# Designing a minibinder for a DUF5615 domain-containing protein

The target is a bacterial DUF5615 domain-containing protein.

Target sequence: MKLLIDENISPIVTEHLRSLGYDVKSIRECCKGYDDEKVVEIALHEERTIITYDLDFGDLYRNFGVSSIILRLRTRNPAIAVKYLVSYLLIMKEHQIDMKGKLAVVTEGKIRTIG

Starting binder sequence: SIDRMIKRTERAVAAEPDPAKKIMPLVLMMAILAAVMGLKEADRLFDRANGTKDLKEAERLFKESKALWKEWKKNN

The predicted pose of the binder on its target:
């Protein structure tokens, strides 16, 4: 699975996902200041799933079919983000779930997938 | 591998001179261990460690999480 991490997500999350072997592109590293449409263009072109805190990606998913994981966590603490994002990614891998054309909303208690 | 990440974490913590900065690396490694194992006990250890500013408590919880990991590996 190929990931695209939104600019406002901590570099700690990117680092730990890469240490686990994920193919991660970070907007913060390549593309600071890109608006959401440019981020979607990268994700579609490179077939990456967007990781973001921004609920506006629900509309971008509906408009462009971009695969997205929205983190609806009570805090933006990097350890919380790592814990719940990695938990979700491992569940997808175990069940062989393809994110193509899907939107996932990840919380501390539940994971909701649309698509 | 997870075991290599644990050793890297331990080396980074040992090399860190500021005790207050030792806690976050431990908590991050515990987050990964809890996510990989999927055990409620590992989740509880992580939640307690993420809520503490006490390095000795964080180190004890990390040791407990590693013990769970060693047992979990035997069957997984």
């Amino acid at each position: 699975m190929k990931l695209l991490i939104d600019e406002n997500i901590s570099p700690i999350v990117t680092e730990h996902l890469r240490s686990l072997g994920y193919d991660v592109k970070s907007i913060r590293e390549c593309c600071k200041g890109y608006d959401d449409e440019k981020v979607v263009e990268i994700a579609l072109h490179e077939e990456r799933t967007i990781i973001t805190y921004d609920l506006d990606f629900g509309d971008l998913y509906r408009n462009f079919g971009v695969s997205s994981i929205i983190l609806r966590l009570r805090t933006r603490n990097p350890a919380i983000a790592v814990k719940y994002l990695v938990s979700y990614l491992l569940i997808m891998k175990e069940h062989q779930i393809d994110m193509k054309g899907k939107l996932a909303v990840v919380t501390e208690g539940k994971i909701r997938t649309i698509g | 591998s997870i075991d290599r990440m644990i050793k890297r974490t331990e080396r980074a913590v040992a090399a860190e001179p500021d005790p207050a900065k030792k806690i976050m690396p431990l908590v991050l490694m515990m987050a990964i261990l809890a996510a990989v194992m999927g055990l409620k006990e590992a989740d509880r250890l992580f939640d307690r460690a993420n809520g503490t500013k006490d390095l000795k408590e964080a180190e004890r919880l990390f040791k407990e999480s590693k013990a769970l990991w060693k047992e979990w590996k035997k069957n997984n």

Every structure and binding outcome here is a computational prediction, not a measurement.

## 1. L28N + I32W + A35Q

In the starting design, our baseline, L28 lies against target I12, H16, A79 and V82. Binder I32 meets target H16 and V82, and binder A35 meets target V86 and S87, all from binder helix 2. Does this mutant retain less predicted affinity than the baseline?

Result: Yes, far less. No reliable pose emerges. Two polar amides and a bulky ring probably suit this largely nonpolar patch poorly.

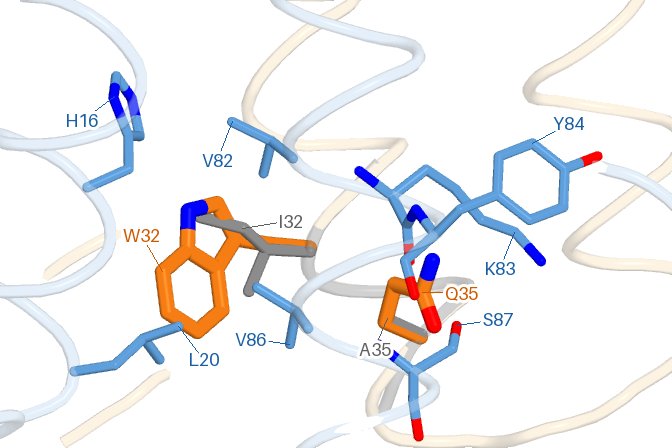
I32W + A35Q near target H16, V82 and V86, with old side chains gray, new ones orange and target residues blue. Dashes in these pictures mark polar contacts in a single prediction; the text counts only contacts that most of the models share.

## 2. M24Q + I32A + N50D

Binder M24 has no lasting contact, and I32 meets target H16 and V82. N50, on binder helix 3, hydrogen-bonds to target N77 and rests on target I80. Would you expect a firmer hold than the baseline's?

Result: No, a looser one is predicted. D50 keeps both contacts, Q24 grazes target I12, and binder A34 and A35 gain contact with target K83. A32 loses target H16 and only brushes V82, so the shortened side chain is the likeliest cost.

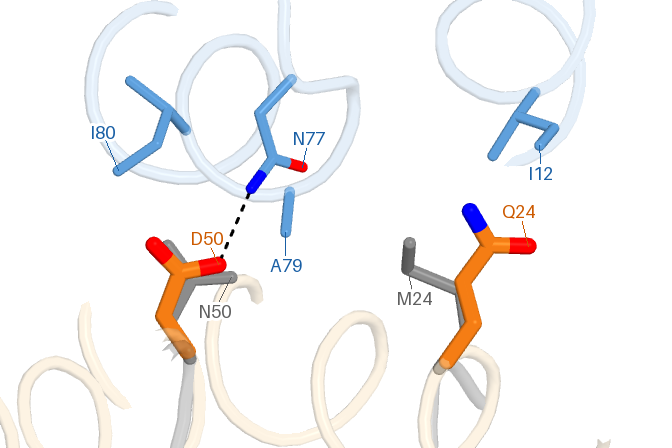
N50D + M24Q with target I12, N77 and I80.

## 3. A31I + I32Q

Binder A31 sits against target K83, and its neighbor I32 against target H16 and V82. Do these swaps weaken predicted binding?

Result: Yes, greatly. The model cannot place the binder with confidence. Isoleucine may crowd a space that fits alanine, while glutamine makes a greasy contact polar.

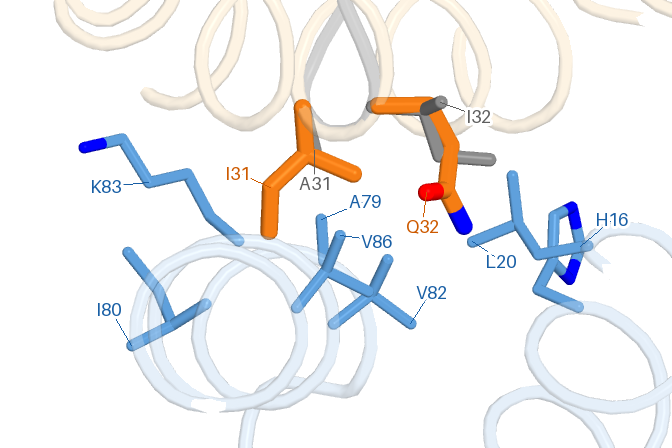
A31I + I32Q near target H16, V82 and K83.

## 4. L28K + A35L

Binder L28 covers target I12, H16, A79 and V82, while A35 adjoins target V86 and S87. Is this mutant predicted to keep less affinity than the baseline?

Result: Yes, much less. Its placement is uncertain. Burying lysine's charge would be costly, and leucine may be too large for position 35.

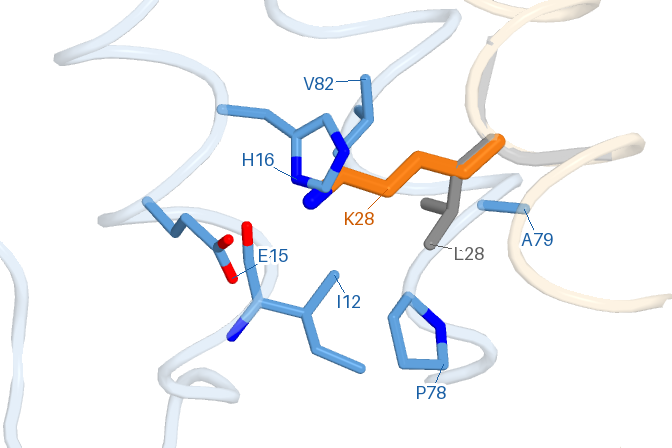
L28K near target I12, H16, A79 and V82.

## 5. M5Y + F46E

M5, on binder helix 1, leans on target S19 and L20. F46, on binder helix 3, spans target A79, I80 and K83. Is the target held more firmly after these swaps?

Result: No, far less firmly in the prediction, with no dependable pose. Glutamate might pair with target K83, but it cannot replace the ring's broad nonpolar face. Tyrosine may also fit less easily than flexible methionine.

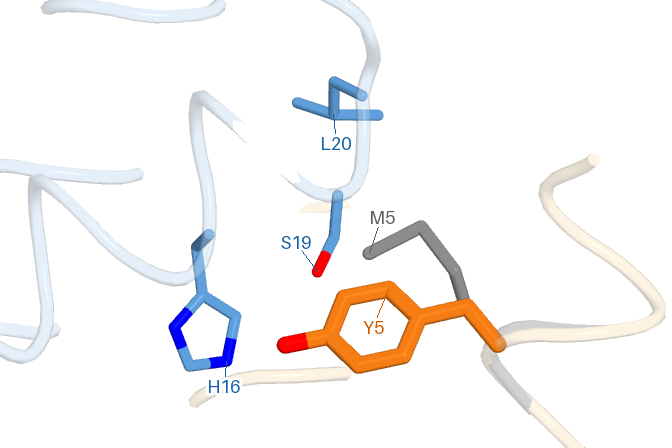
M5Y near target H16, S19 and L20.

## 6. A35S + F46Y + N50S

Binder A35 meets target V86 and S87, F46 meets target A79, I80 and K83, and N50 meets target N77 and I80. Does this combination make a weaker binder?

Result: Yes, a much weaker one is predicted, and its docking is unresolved. Each swap introduces a hydroxyl, which may shed water without finding a partner. Serine may also be too short to reach target N77.

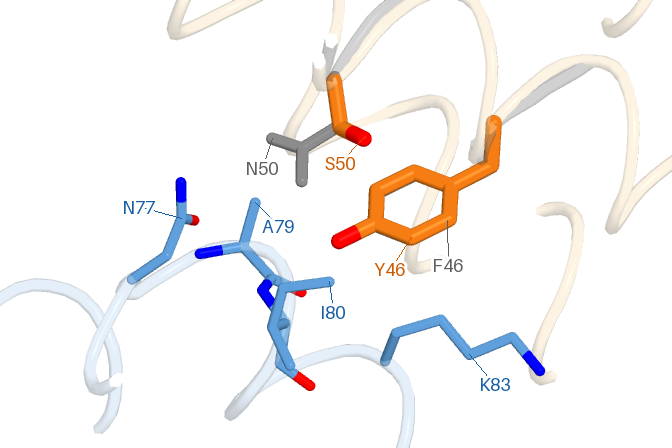
F46Y + N50S near target N77, A79, I80 and K83.

## 7. A35K + F46Y

Binder A35 rests on target V86 and S87, and F46 on target A79, I80 and K83. Does less predicted affinity remain than in the baseline?

Result: Yes, far less. No convincing complex forms. Lysine brings bulk and positive charge near target K83, a plausible problem, though F46Y could contribute too.

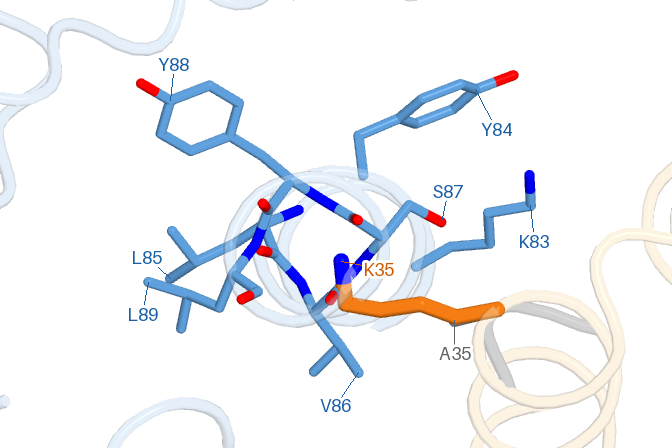
A35K near target K83, V86 and S87.

## 8. L28M + V36A + F46W

Binder L28 and F46 both touch target A79, with L28 extending to target I12, H16 and V82 and F46 to target I80 and K83. Binder V36 skims target L90. Might this mutant grip more firmly than the baseline?

Result: No, the predicted grip is much looser, and the pose is unreliable. All three replacements are nonpolar, which suggests that shape matters as well as greasiness.

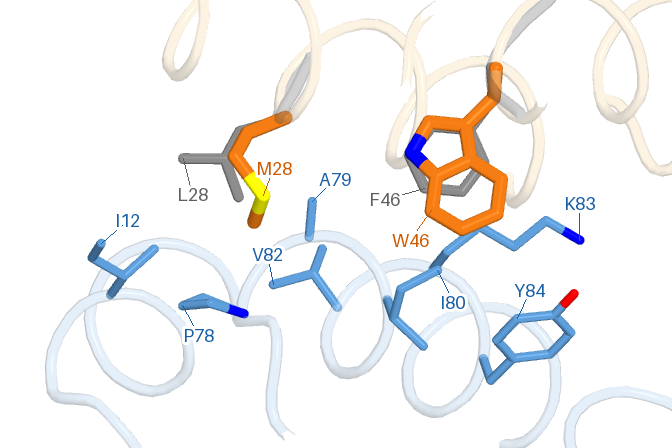
L28M + F46W near target I12, A79, I80 and K83.

## 9. R8K + D43E

R8, on binder helix 1, grazes target S19. D43, on binder helix 3, forms a salt bridge with target K83. Do these swaps weaken predicted binding?

Result: No, they strengthen it, and this mutant becomes the baseline. K8 makes no lasting contact. E43 keeps the salt bridge and also lies against target K83. Its extra methylene may help, but its effect cannot be separated from that of R8K.

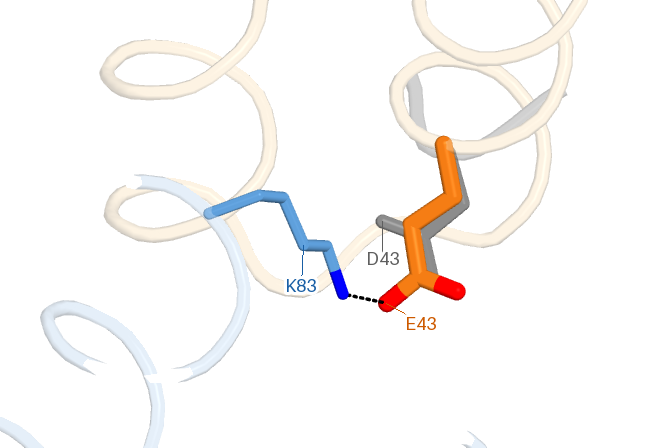
D43E with target K83.

## 10. L28R + A31S

In this baseline, L28 touches target I12, H16 and A79, and A31 touches target K83. Does the mutant retain less predicted affinity?

Result: Yes, far less. The binder finds no trustworthy position. Arginine's large, charged tip is probably hard to bury here, and serine adds further polarity.

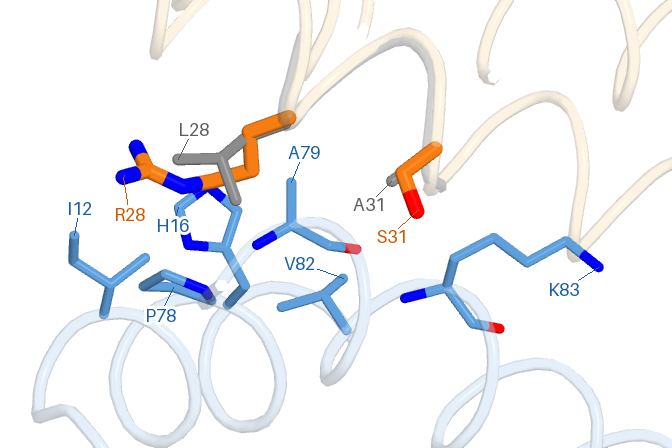
L28R + A31S near target I12, H16, A79 and K83.

## 11. M24Q + E43D + S65M

Binder E43 rests on target K83 and pairs with its charge. M24 on binder helix 2 and S65 on helix 4 have no consistent target contacts. Would you expect a firmer hold than the baseline's?

Result: Yes, a firmer one is predicted, and this becomes the baseline, with K8 retained. D43 keeps the salt bridge, Q24 brushes target I12 and P78, and binder I32 gains target L20. M65 makes no steady contact. The added contacts may help, though no swap is isolated. Either acid appears to serve at 43, and M24Q now looks an unlikely culprit in mutant 2.

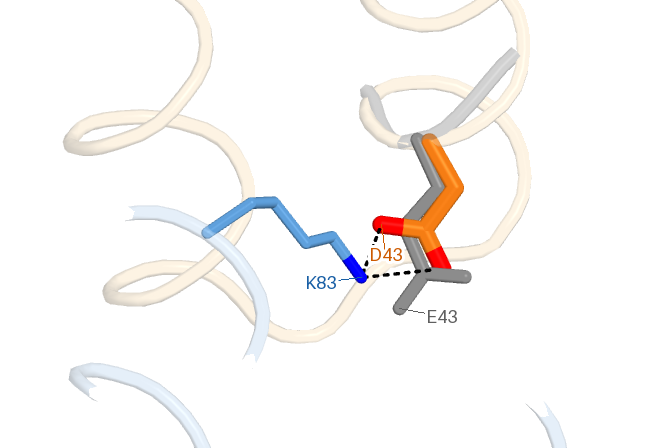
E43D with target K83.

## 12. L28M + V36N

Binder L28 contacts target I12, H16, A79 and V82, and V36 now sits against target L90. Does this pair make a weaker binder?

Result: Yes, a far weaker one is predicted. M28 keeps all of leucine's partners and adds target P78, while N36 only grazes target L90. A short polar residue may cover that leucine poorly, but the contacts do not explain so large a drop.

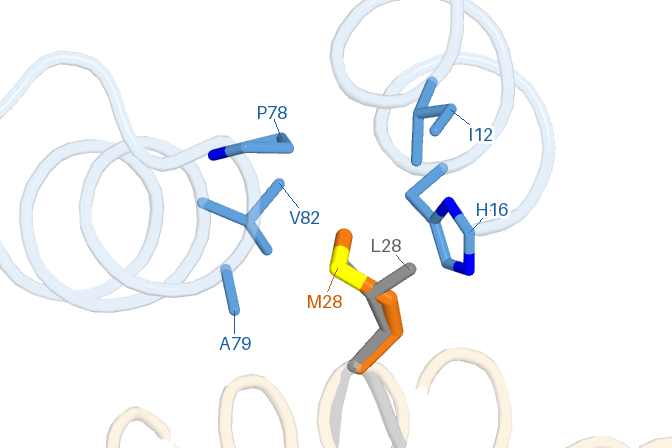
L28M with target I12, H16, P78, A79 and V82.

## 13. I2Q + L28M + A31N

I2, on binder helix 1, skims target L20. Binder L28 covers target I12, H16, A79 and V82, and A31 meets target K83. Is less affinity predicted than for the baseline?

Result: Yes, much less, and the pose is uncertain. Asparagine may be too large and polar for position 31. L28M is also suspect, since every mutant carrying it so far has fared badly.

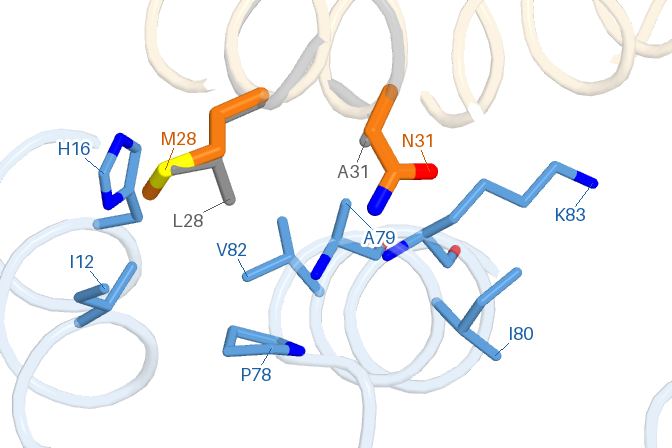
L28M + A31N near target I12, H16, V82 and K83.

## 14. M5E + V27L

Binder M5 lies on target S19 and L20, while V27, on helix 2, lightly touches target A79. Is the target held more firmly after these swaps?

Result: No, far less firmly by prediction. The model settles on no clear arrangement. Glutamate is probably a poor neighbor for target L20, and leucine at 27 could crowd the interface.

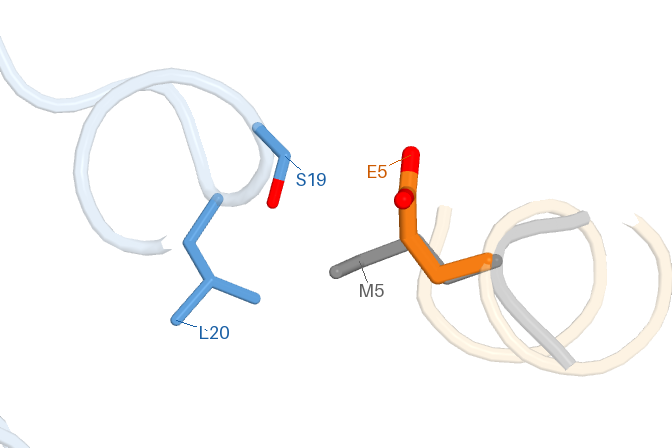
M5E near target S19 and L20.

## 15. M5R + L28R

Binder M5 meets target S19 and L20, and L28 meets target I12, H16, A79 and V82. Do two arginines weaken predicted binding?

Result: Yes, sharply. No credible pose remains. Neither original contact includes an acidic partner, so the new charges probably go uncompensated.

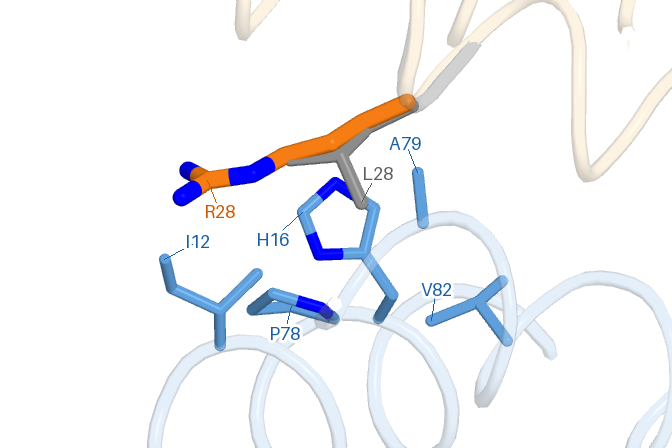
L28R near target I12, H16, A79 and V82.

## 16. V36K + D47E

Binder V36 rests on target L90, and D47, on helix 3, has no lasting target contact. Does this mutant retain less predicted affinity than the baseline?

Result: No, it holds more and becomes the baseline. K36 stays against target L90, and E47 brushes target Y84. Binder A31 gains target V82, while binder N50 loses its hydrogen bond to target N77. Lysine's carbon chain may cover the leucine while its charge reaches water, something asparagine is too short to do. Either swap could supply the gain.

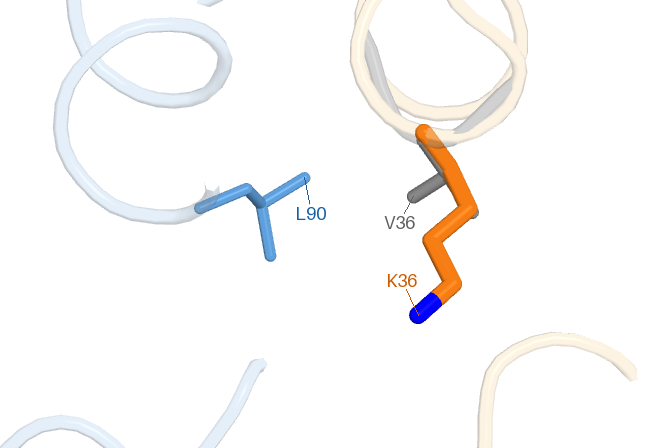
V36K with target L90.

## 17. K36Y + D43E + F46G

Binder K36 touches target L90, D43 pairs with target K83, and F46 spans target A79, I80 and K83. Might this mutant grip more firmly than the baseline?

Result: No, the predicted grip is far looser, with no reliable docking. Because E43 was tolerated earlier, suspicion falls mainly on glycine, which removes the ring and can destabilize a helix. K36Y may contribute.

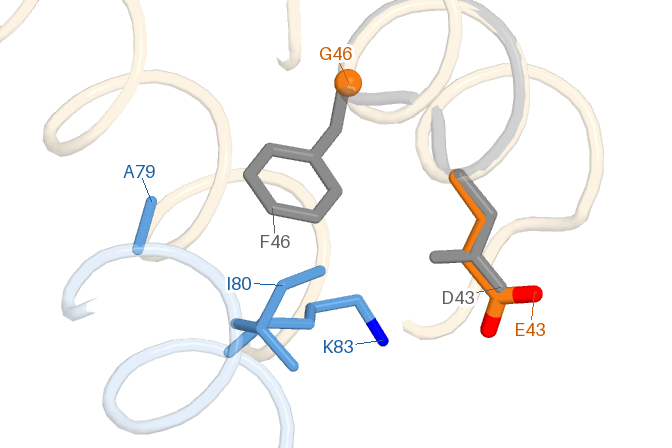
F46G + D43E near target A79, I80 and K83.

## 18. M5R + L28K + A34T

Binder M5 contacts target S19 and L20, L28 contacts target I12, H16, A79 and V82, and A34, on helix 2, now touches target K83. Do these swaps make a weaker binder?

Result: Yes, a much weaker one is predicted, and its placement is unclear. Charges again replace two nonpolar contacts, probably enough to mask any effect of threonine.

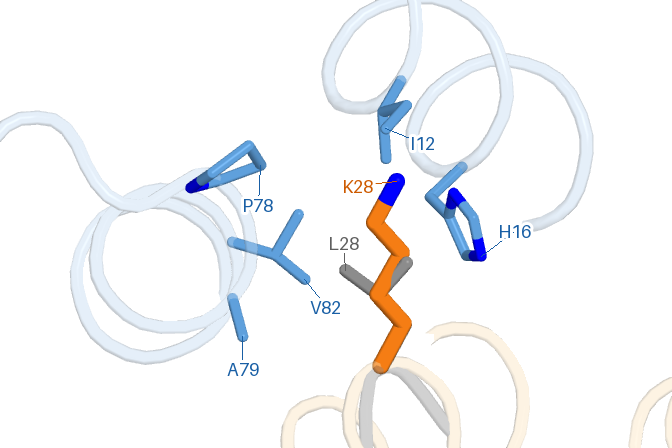
L28K near target I12, H16, A79 and V82.

## 19. L28I + A35L

Binder L28 lies on target I12, H16, A79 and V82, and A35 on target K83, V86 and S87. Does less predicted affinity remain than in the baseline?

Result: Yes, far less. No dependable complex emerges. Leucine may overfill position 35, as suspected in mutant 4, and isoleucine's branching close to the backbone may alter the fit at 28.

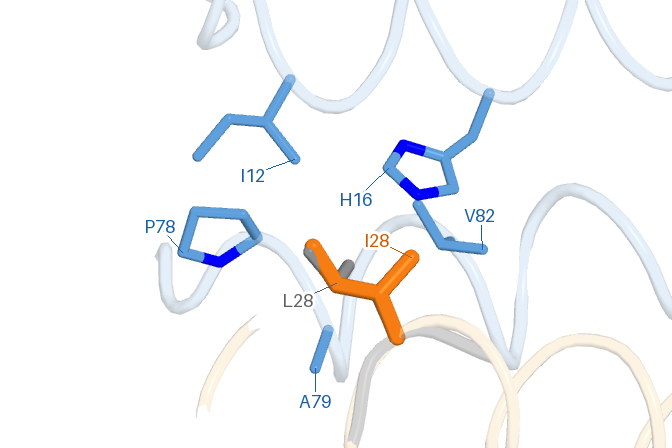
L28I near target I12, H16, A79 and V82.

## The best design

Mutant 16 is the best overall, with a confidently modelled interface and far better predicted binding than the start. It carries R8K + M24Q + V36K + D47E + S65M, and position 43 is back to aspartate.

Final binder sequence: SIDRMIKKTERAVAAEPDPAKKIQPLVLMMAILAAKMGLKEADRLFERANGTKDLKEAERLFKEMKALWKEWKKNN

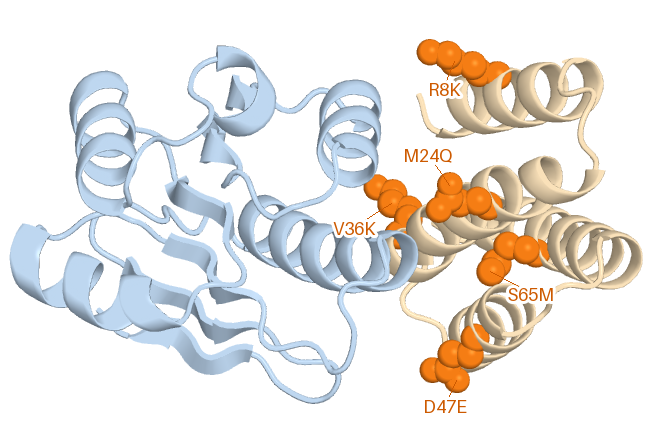
The whole final complex, with the target pale blue, the binder pale orange and side chains that differ from the start as orange spheres.

## What does this target want from a binder?

The predictions favor a closely fitted, nonpolar core. Binder L28 covers target I12, H16, A79 and V82, and binder F46 covers target A79, I80 and K83. Binder I32 lies on target H16 and L20, and binder M5 on target S19 and L20. Small alanines at binder positions 31, 34 and 35 probably let helix 2 approach the target's V82–S87 stretch closely.

Around that core, the predictions favor an acid at binder position 43, either aspartate or glutamate, to pair with target K83. At binder position 36, they favor a side chain with enough carbon surface to rest on target L90, such as valine or lysine. The hydrogen bond from binder N50 to target N77 appears dispensable.

The predictions argue against charged or polar residues in the core, against enlarging the alanines, and even against similar nonpolar replacements for L28 and F46. Swaps always came in groups, so individual preferences remain inferences. Still, every mutant that altered binder position 5, 28, 31, 32, 34, 35 or 46 lost predicted affinity, and every gain came with those residues intact.